Biochemist: This site on a DUF3820 family protein sets aromatic helix residues beside loops bearing charged side chains and exposed backbone. An antibody Fv has to cover the greasy surface without leaving polar groups unpaired. Residues are numbered sequentially along each chain.

The target is: MSAIGKQTTDNGQPSMDQQKQLIKLAHTKMPFGKYEGRYLIDLPEYYVVWYHNKGFPKGELGQQLQLIYELKLNGLEHLIRTIKIKFPKP

The starting Fv is: VH: EVQLVQSGAEVKKPGSSVKVSCKASGYTFSKLRISWVRQAPGQGLEWMGEIRIEKDETYYAQKFQGRVTITADESTSTAYMELSSLRSEDTAVYYCARPTERSYNGLAYWGQGTLVTVSS VL: NFMLTQPHSVSESPGKTVTISCTRSSGDIYIDYVQWYQQRPGSAPTTVIYRDDERPSGVPDRFSGSIDSSSNSASLTISGLKTEDEADYYCQSFDPDTVSFVFGGGTKLTVL

Structure prediction before any mutation:
């Protein structure tokens, strides 16, 4: 089951925990590799696809990259860019 | 200008340990990453591990997992590499090296090297 | 986990051009940056190429780096060879699975 299938509210809104994870995702930067320091949503598609085909890293980063892959696959990148604007980093 | 100055050459017996130091100057120590790379006589470069001082994270090459310990002392701006259970094949020049902030995937600055000889 | 394979040695005459290859055994060469180091006898390595094709300040423009996805390899090209270029050359990349650096086996360049 994909990360997009996480719990939502009755009206299809993300749960409070899911909303917090999306805000964190919007402000998370790649911690290593070729694109270290780049926001995850700004990673080139080929790079995220490479991780999908090889296997995502373990832990939270892997879950975040999985979600980025699914958002890019479904044309929903603008969701994360909107979240970044509405919830600026403190 | 970043400088990495290493401790002097050592002669060790098999089964013992060695601890090589690497004093950094010319940059904020807490923001550094320090890698350790060794080179046996006539052989190539071999990455051993890296400490990321700001985040207190240490990564080791699988070959050395369990024998190498990399640490840092911020009060002296010094990183250390300790290799235990020494064998004759551990005879090598040991380098500390660091990336720049703009390219963490390479090693821009290198220490002068420390020869460790393991012999009976 | 992957290996970077380099020819053991290459040689060429002064003024000519040499290319040193660096082939990645598994995964794709383009996924992480490739660096090239020069090491003269008795000295620590120094960077001649970083981020695939960029030169540090002070490295002559006759040194160049490239990536070839079809052969899954990186190349260091040295044109206008000089006797001072005689050294060992190492490629290096990054393995995200193990968060580790990987060096090639090294290439001894002889300038005849």

Structural biologist: The structures and binding outcomes here are all computational, predicted from modelled interfaces rather than measured.

Biochemist: What does VL Asp28Ile + Phe94Pro do?

Structural biologist: It ranks lower than the start, which remains our baseline. VL Asp28 normally hydrogen-bonds to target Trp50, and VL Phe94 rests against target Phe32 and Gly33. Isoleucine cannot make that bond and proline has no aromatic ring, but the variant cannot be placed reliably, so either explanation is inference.

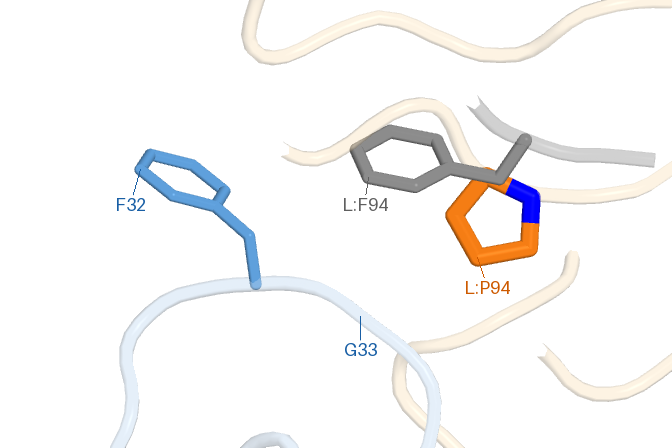
VL Phe94Pro is shown near target Phe32 and Gly33, with the old side chain gray, the new orange and target residues blue. Only one of the repeated predictions is pictured each time, with dashes for its possible hydrogen bonds; the text counts only contacts that most of the models share.

Biochemist: And VH Asn105Leu + VL Tyr30Asp?

Structural biologist: Predicted affinity is lower, and the binding geometry is uncertain. In the baseline, VH Asn105 only grazes target Gly33 and Lys34, while VL Tyr30 lies against target Tyr46 and hydrogen-bonds through its backbone to Lys34. A carboxylate may suit that aromatic neighbour poorly.

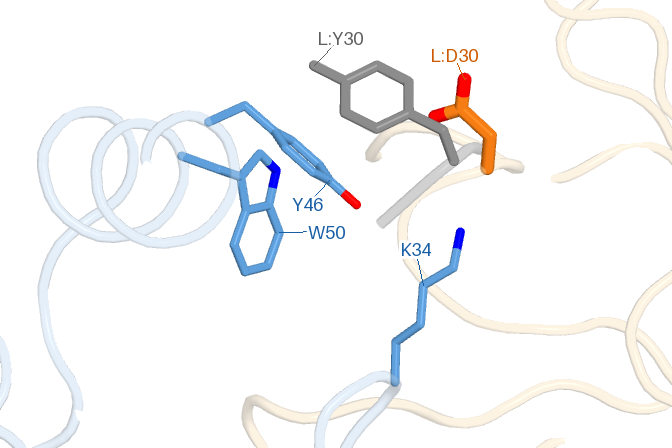
VL Tyr30Asp is shown with target Lys34, Tyr46 and Trp50.

Biochemist: How about VH Tyr104Lys + VL Asp97Glu?

Structural biologist: That ranks higher and becomes the baseline. Like the tyrosine, VH Lys104 touches target Glu36, and its positive charge may help. Neither acid at VL 97 makes a lasting contact. Elsewhere, VL Asp52 gains a salt bridge to target Lys34, VL Tyr30 reaches Trp50 and VL Pro96 reaches Gly33, while VL Phe94 loses its contacts. Neither mutation can be credited alone.

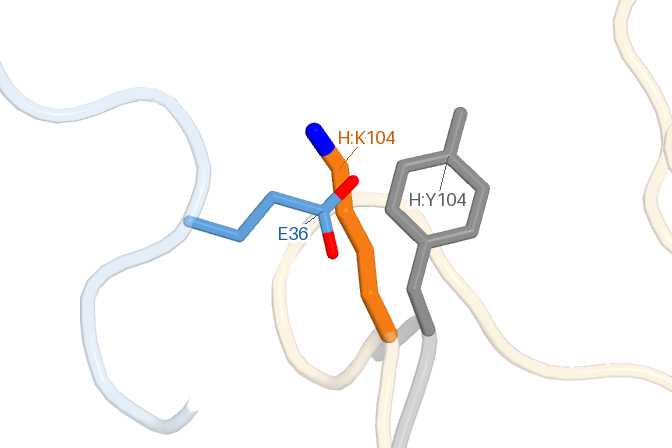
VH Tyr104Lys is shown beside target Glu36.

Biochemist: From there, VH Lys104Tyr + VL Tyr30Gly?

Structural biologist: It is a far poorer predicted binder, with no dependable placement. The reversion removes the positive charge beside target Glu36, and glycine deletes the ring lying against target Tyr46 and Trp50, perhaps loosening the loop too.

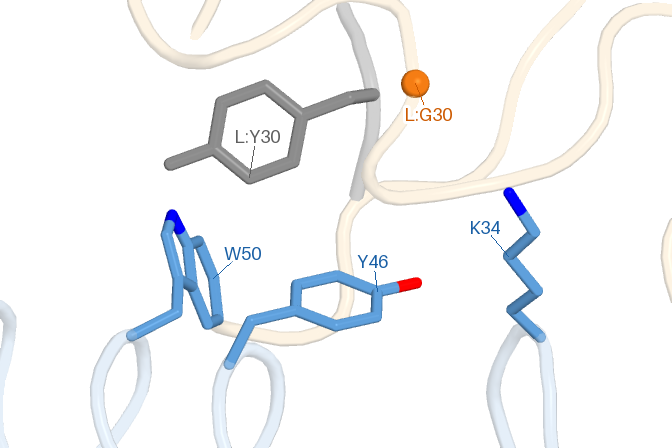
VL Tyr30Gly is shown with target Lys34, Tyr46 and Trp50.

Biochemist: What about VL Ile31Leu + Asp52Glu?

Structural biologist: Predicted affinity is much lower. VL Ile31 sits against target Tyr47 and Trp50, and VL Asp52 pairs with target Lys34. Both mutations preserve chemical character, so branching or reach may matter, though no trustworthy complex emerges to show how.

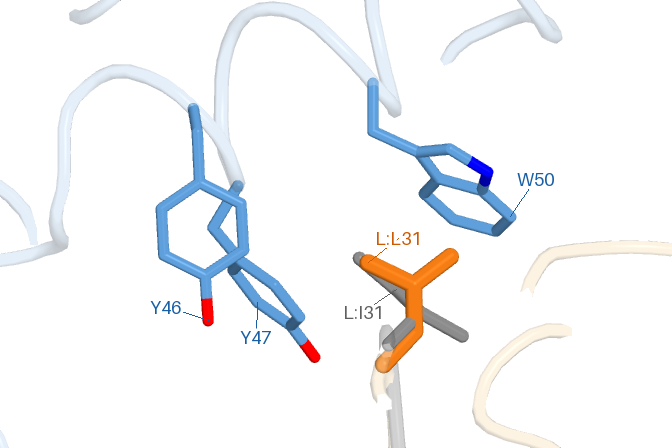
VL Ile31Leu is shown with target Tyr46, Tyr47 and Trp50.

Biochemist: And VL Tyr33Arg + Pro96Asn?

Structural biologist: That is far less likely to bind, by the model, and its orientation is unresolved. VL Tyr33 lies along target Lys34, where arginine could be repelled. VL Pro96 meets target Phe32 and Gly33, and asparagine would be more polar and flexible there.

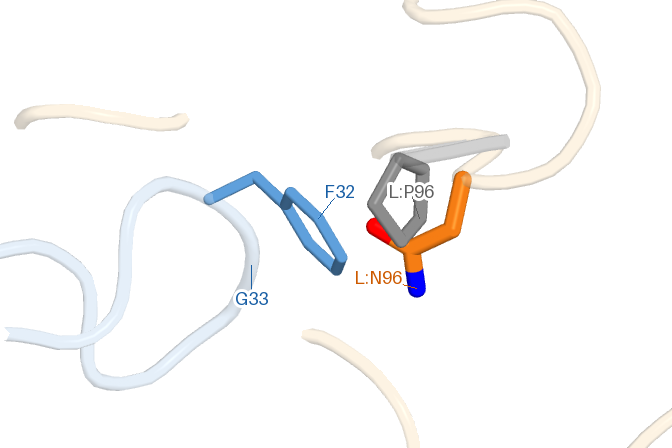
VL Pro96Asn is overlaid on the baseline pose near target Phe32 and Gly33.

Biochemist: What happens with VL Tyr30Val + Asp32Ile?

Structural biologist: It ranks far lower. Valine probably cannot cover target Tyr46 and Trp50 as the tyrosine does, and isoleucine removes a negative charge lightly touching target Lys34. The new contacts are too uncertain to describe.

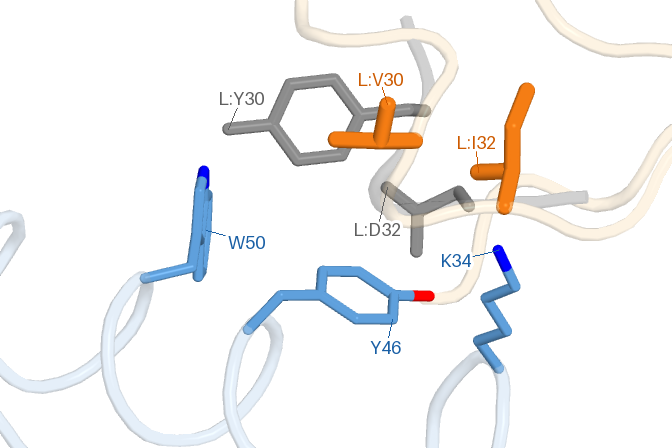
VL Tyr30Val + Asp32Ile is shown with target Lys34, Tyr46 and Trp50.

Biochemist: And VL Tyr33Lys by itself?

Structural biologist: It is predicted to impair binding severely, and here one mutation is responsible. The model finds no convincing arrangement, but I infer that replacing the ring against target Lys34 with another lysine sacrifices packing and brings like charges together. Arginine may share that problem.

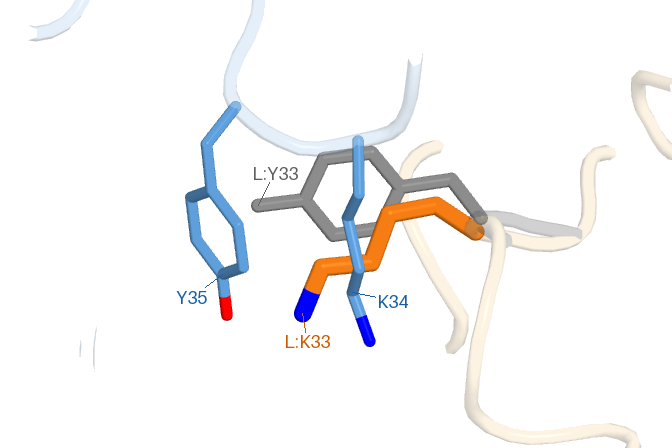
VL Tyr33Lys is overlaid on the baseline pose near target Lys34 and Tyr35.

Biochemist: How does VL Ile31Glu + Pro96Trp fare?

Structural biologist: It ranks far lower, without a reliable structure. Glutamate would put charge where isoleucine meets target Tyr47 and Trp50, while tryptophan may crowd the proline's place beside target Phe32 and Gly33.

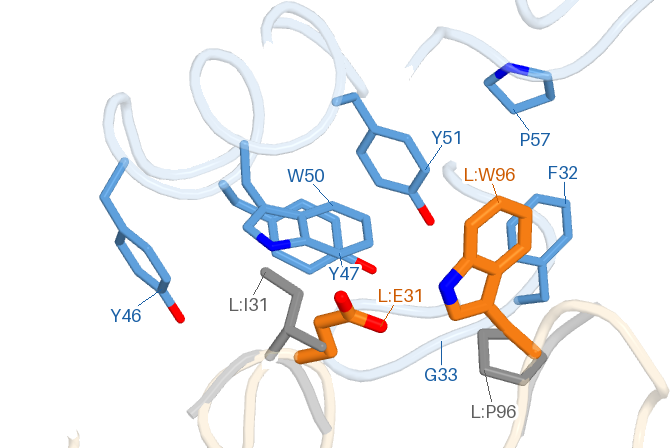
VL Ile31Glu + Pro96Trp is overlaid on the baseline pose near target Phe32, Gly33, Tyr47 and Trp50.

Biochemist: What about VH Arg52Lys + VL Asp32Glu?

Structural biologist: Predicted affinity is higher, and both mutations carry forward. Where VL Asp32 only brushes target Lys34, Glu32 contacts target Gly33 and hydrogen-bonds to the Lys34 backbone and to Tyr47. Its extra methylene plausibly supplies the reach, though VH Lys52 may contribute too: it skims target Pro31 and, like the arginine, Glu36. VL Ile31 picks up target Tyr46 and VL Phe94 regains Phe32 and Gly33, while VL Asp52 loses its salt bridge and VL Pro96 leaves Gly33.

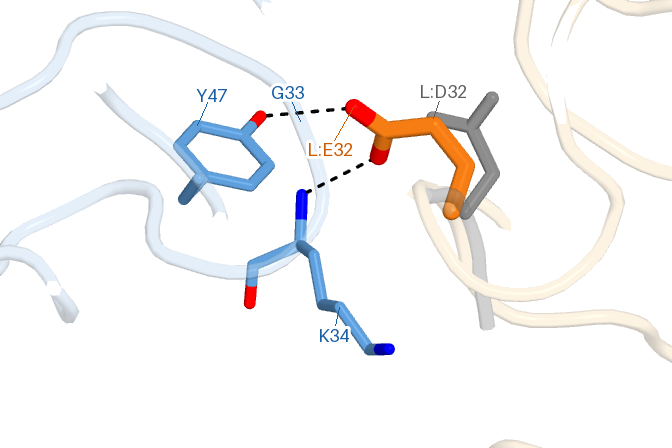
VL Asp32Glu is shown with target Gly33, Lys34 and Tyr47.

Biochemist: And VL Ile31Val?

Structural biologist: That is a poorer predicted binder. Isoleucine spans target Tyr46, Tyr47 and Trp50, whereas valine reaches only Trp50. Losing one carbon apparently leaves this aromatic patch underfilled.

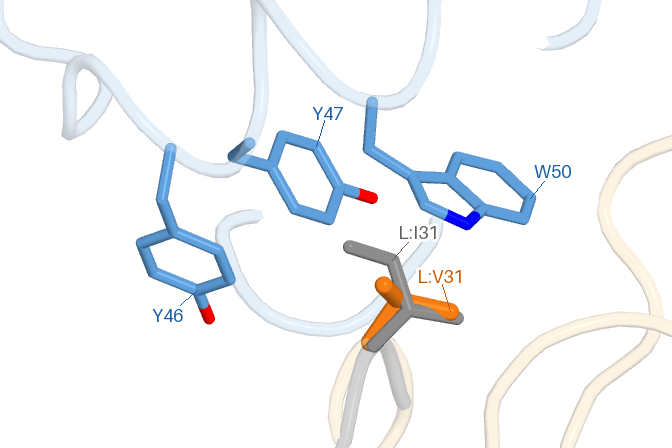
VL Ile31Val is shown with target Tyr46, Tyr47 and Trp50.

Biochemist: What does VL Asp52Glu do alone?

Structural biologist: Predicted affinity is essentially unchanged, so aspartate stays. Either acid makes only glancing contact with target Lys34. That casts suspicion on VL Ile31Leu in the earlier pair, although that baseline has a salt bridge at VL 52 to lose.

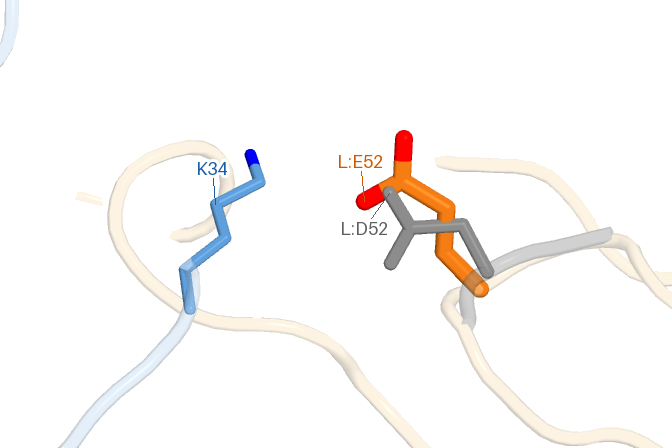
VL Asp52Glu is shown beside target Lys34.

Biochemist: And VL Glu97Phe?

Structural biologist: It is predicted to improve binding and joins the baseline. Glutamate has no steady partner, but phenylalanine settles against target Trp50, Tyr51 and Gly55, and neighbouring VL Pro96 also picks up Tyr51. Covering more aromatic surface is the likely benefit.

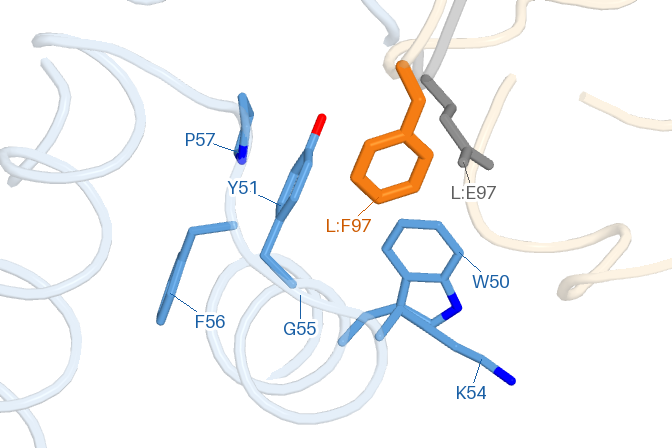
VL Glu97Phe is shown near target Trp50, Tyr51 and Gly55.

Biochemist: How about VH Asn105Asp + VL Tyr30Arg?

Structural biologist: The pair ranks far lower. VH 105 stays at the fringe of target Gly33 and Lys34. VL Arg30 keeps the backbone bond to Lys34 but loses target Tyr46. VL Asp28 loses its bond to target Trp50, VL Phe97 leaves that ring, and VL Pro96 trades target Phe32 for it. Added contact between VL Glu32 and Lys34 apparently does not compensate.

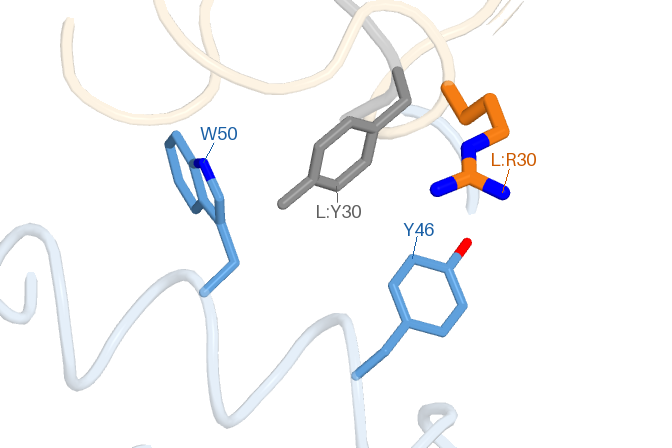
VL Tyr30Arg is shown with target Tyr46 and Trp50.

Biochemist: And VH Arg33Leu + VL Tyr30Asn?

Structural biologist: By the model, it is much less likely to bind. Leucine forfeits the salt bridge from VH Arg33 to target Glu36. VL Asn30 retains the backbone bond but not the contact with target Tyr46. VL Pro96 gains target Trp50, but VL Asp28 loses its bond there, and VL Phe97 loses Trp50 and Tyr51. Both mutations could contribute.

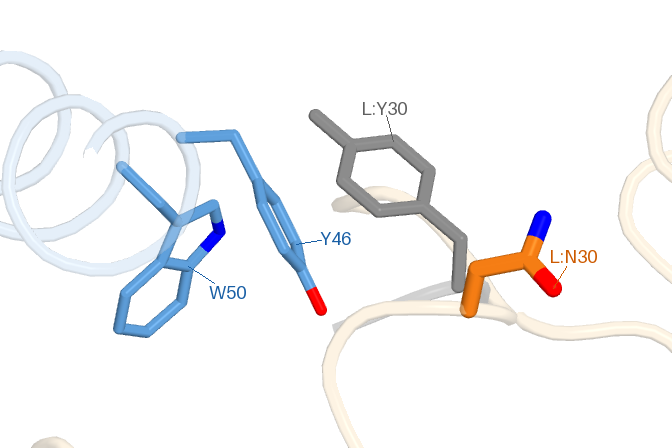
VL Tyr30Asn is shown with target Tyr46 and Trp50.

Biochemist: What about VL Tyr30Thr + Phe94Thr?

Structural biologist: Predicted affinity is far lower. VL Thr30 keeps the backbone bond while losing target Tyr46, and VL Thr94 no longer holds target Phe32 and Gly33. Again, target Trp50 gains VL Pro96 but loses its bond to VL Asp28. Threonine seems too small to replace these rings.

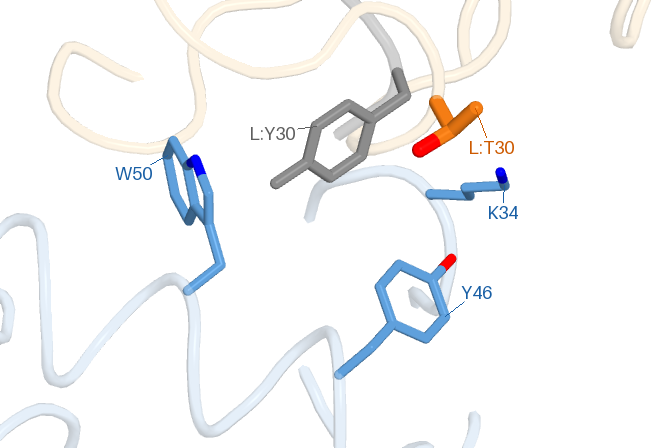
VL Tyr30Thr is shown with target Lys34, Tyr46 and Trp50.

Biochemist: Which design ranks highest overall?

Structural biologist: The one carrying VH Arg52Lys + Tyr104Lys and VL Asp32Glu + Asp97Phe. It is a far better predicted binder than the start. In its confidently modelled interface, VH Lys52 bonds to the target's Pro31 backbone and pairs with Glu36, while VL Asp28 also pairs with target Lys54.

Its sequence is: VH: EVQLVQSGAEVKKPGSSVKVSCKASGYTFSKLRISWVRQAPGQGLEWMGEIKIEKDETYYAQKFQGRVTITADESTSTAYMELSSLRSEDTAVYYCARPTERSKNGLAYWGQGTLVTVSS VL: NFMLTQPHSVSESPGKTVTISCTRSSGDIYIEYVQWYQQRPGSAPTTVIYRDDERPSGVPDRFSGSIDSSSNSASLTISGLKTEDEADYYCQSFDPFTVSFVFGGGTKLTVL

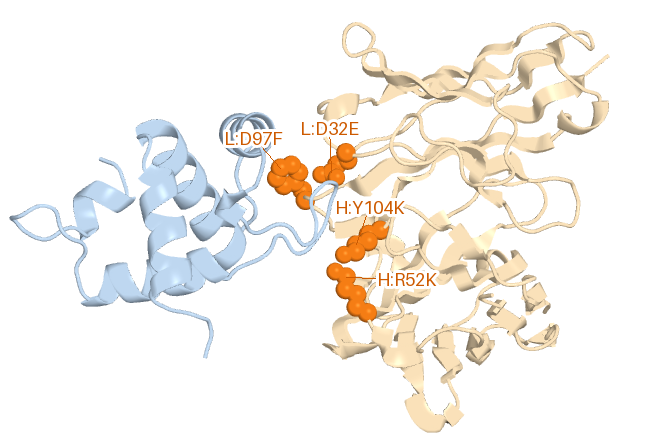
The final complex shows the target in pale blue, the binder in pale orange and side chains differing from the start as orange spheres.

Biochemist: So what does this target want from a binder?

Structural biologist: The predictions favor well-fitted hydrophobic groups on its aromatic residues: VL Tyr30 and Ile31 over target Tyr46, Tyr47 and Trp50, VL Phe97 against Trp50 and Tyr51, and VL Phe94 and Pro96 on Phe32. They also favor VL Tyr33 along target Lys34, acidic hydrogen-bond partners at VL 28 and 32, and positive VH residues at 33, 52 and 104 around target Glu36.

The clearest evidence, from single mutations, supports phenylalanine at VL 97 and argues against shortening VL Ile31 or putting lysine at VL 33. Replacing VL Tyr30 also looks best avoided: every such variant ranks lower, even when the backbone bond survives, although each carries a second mutation.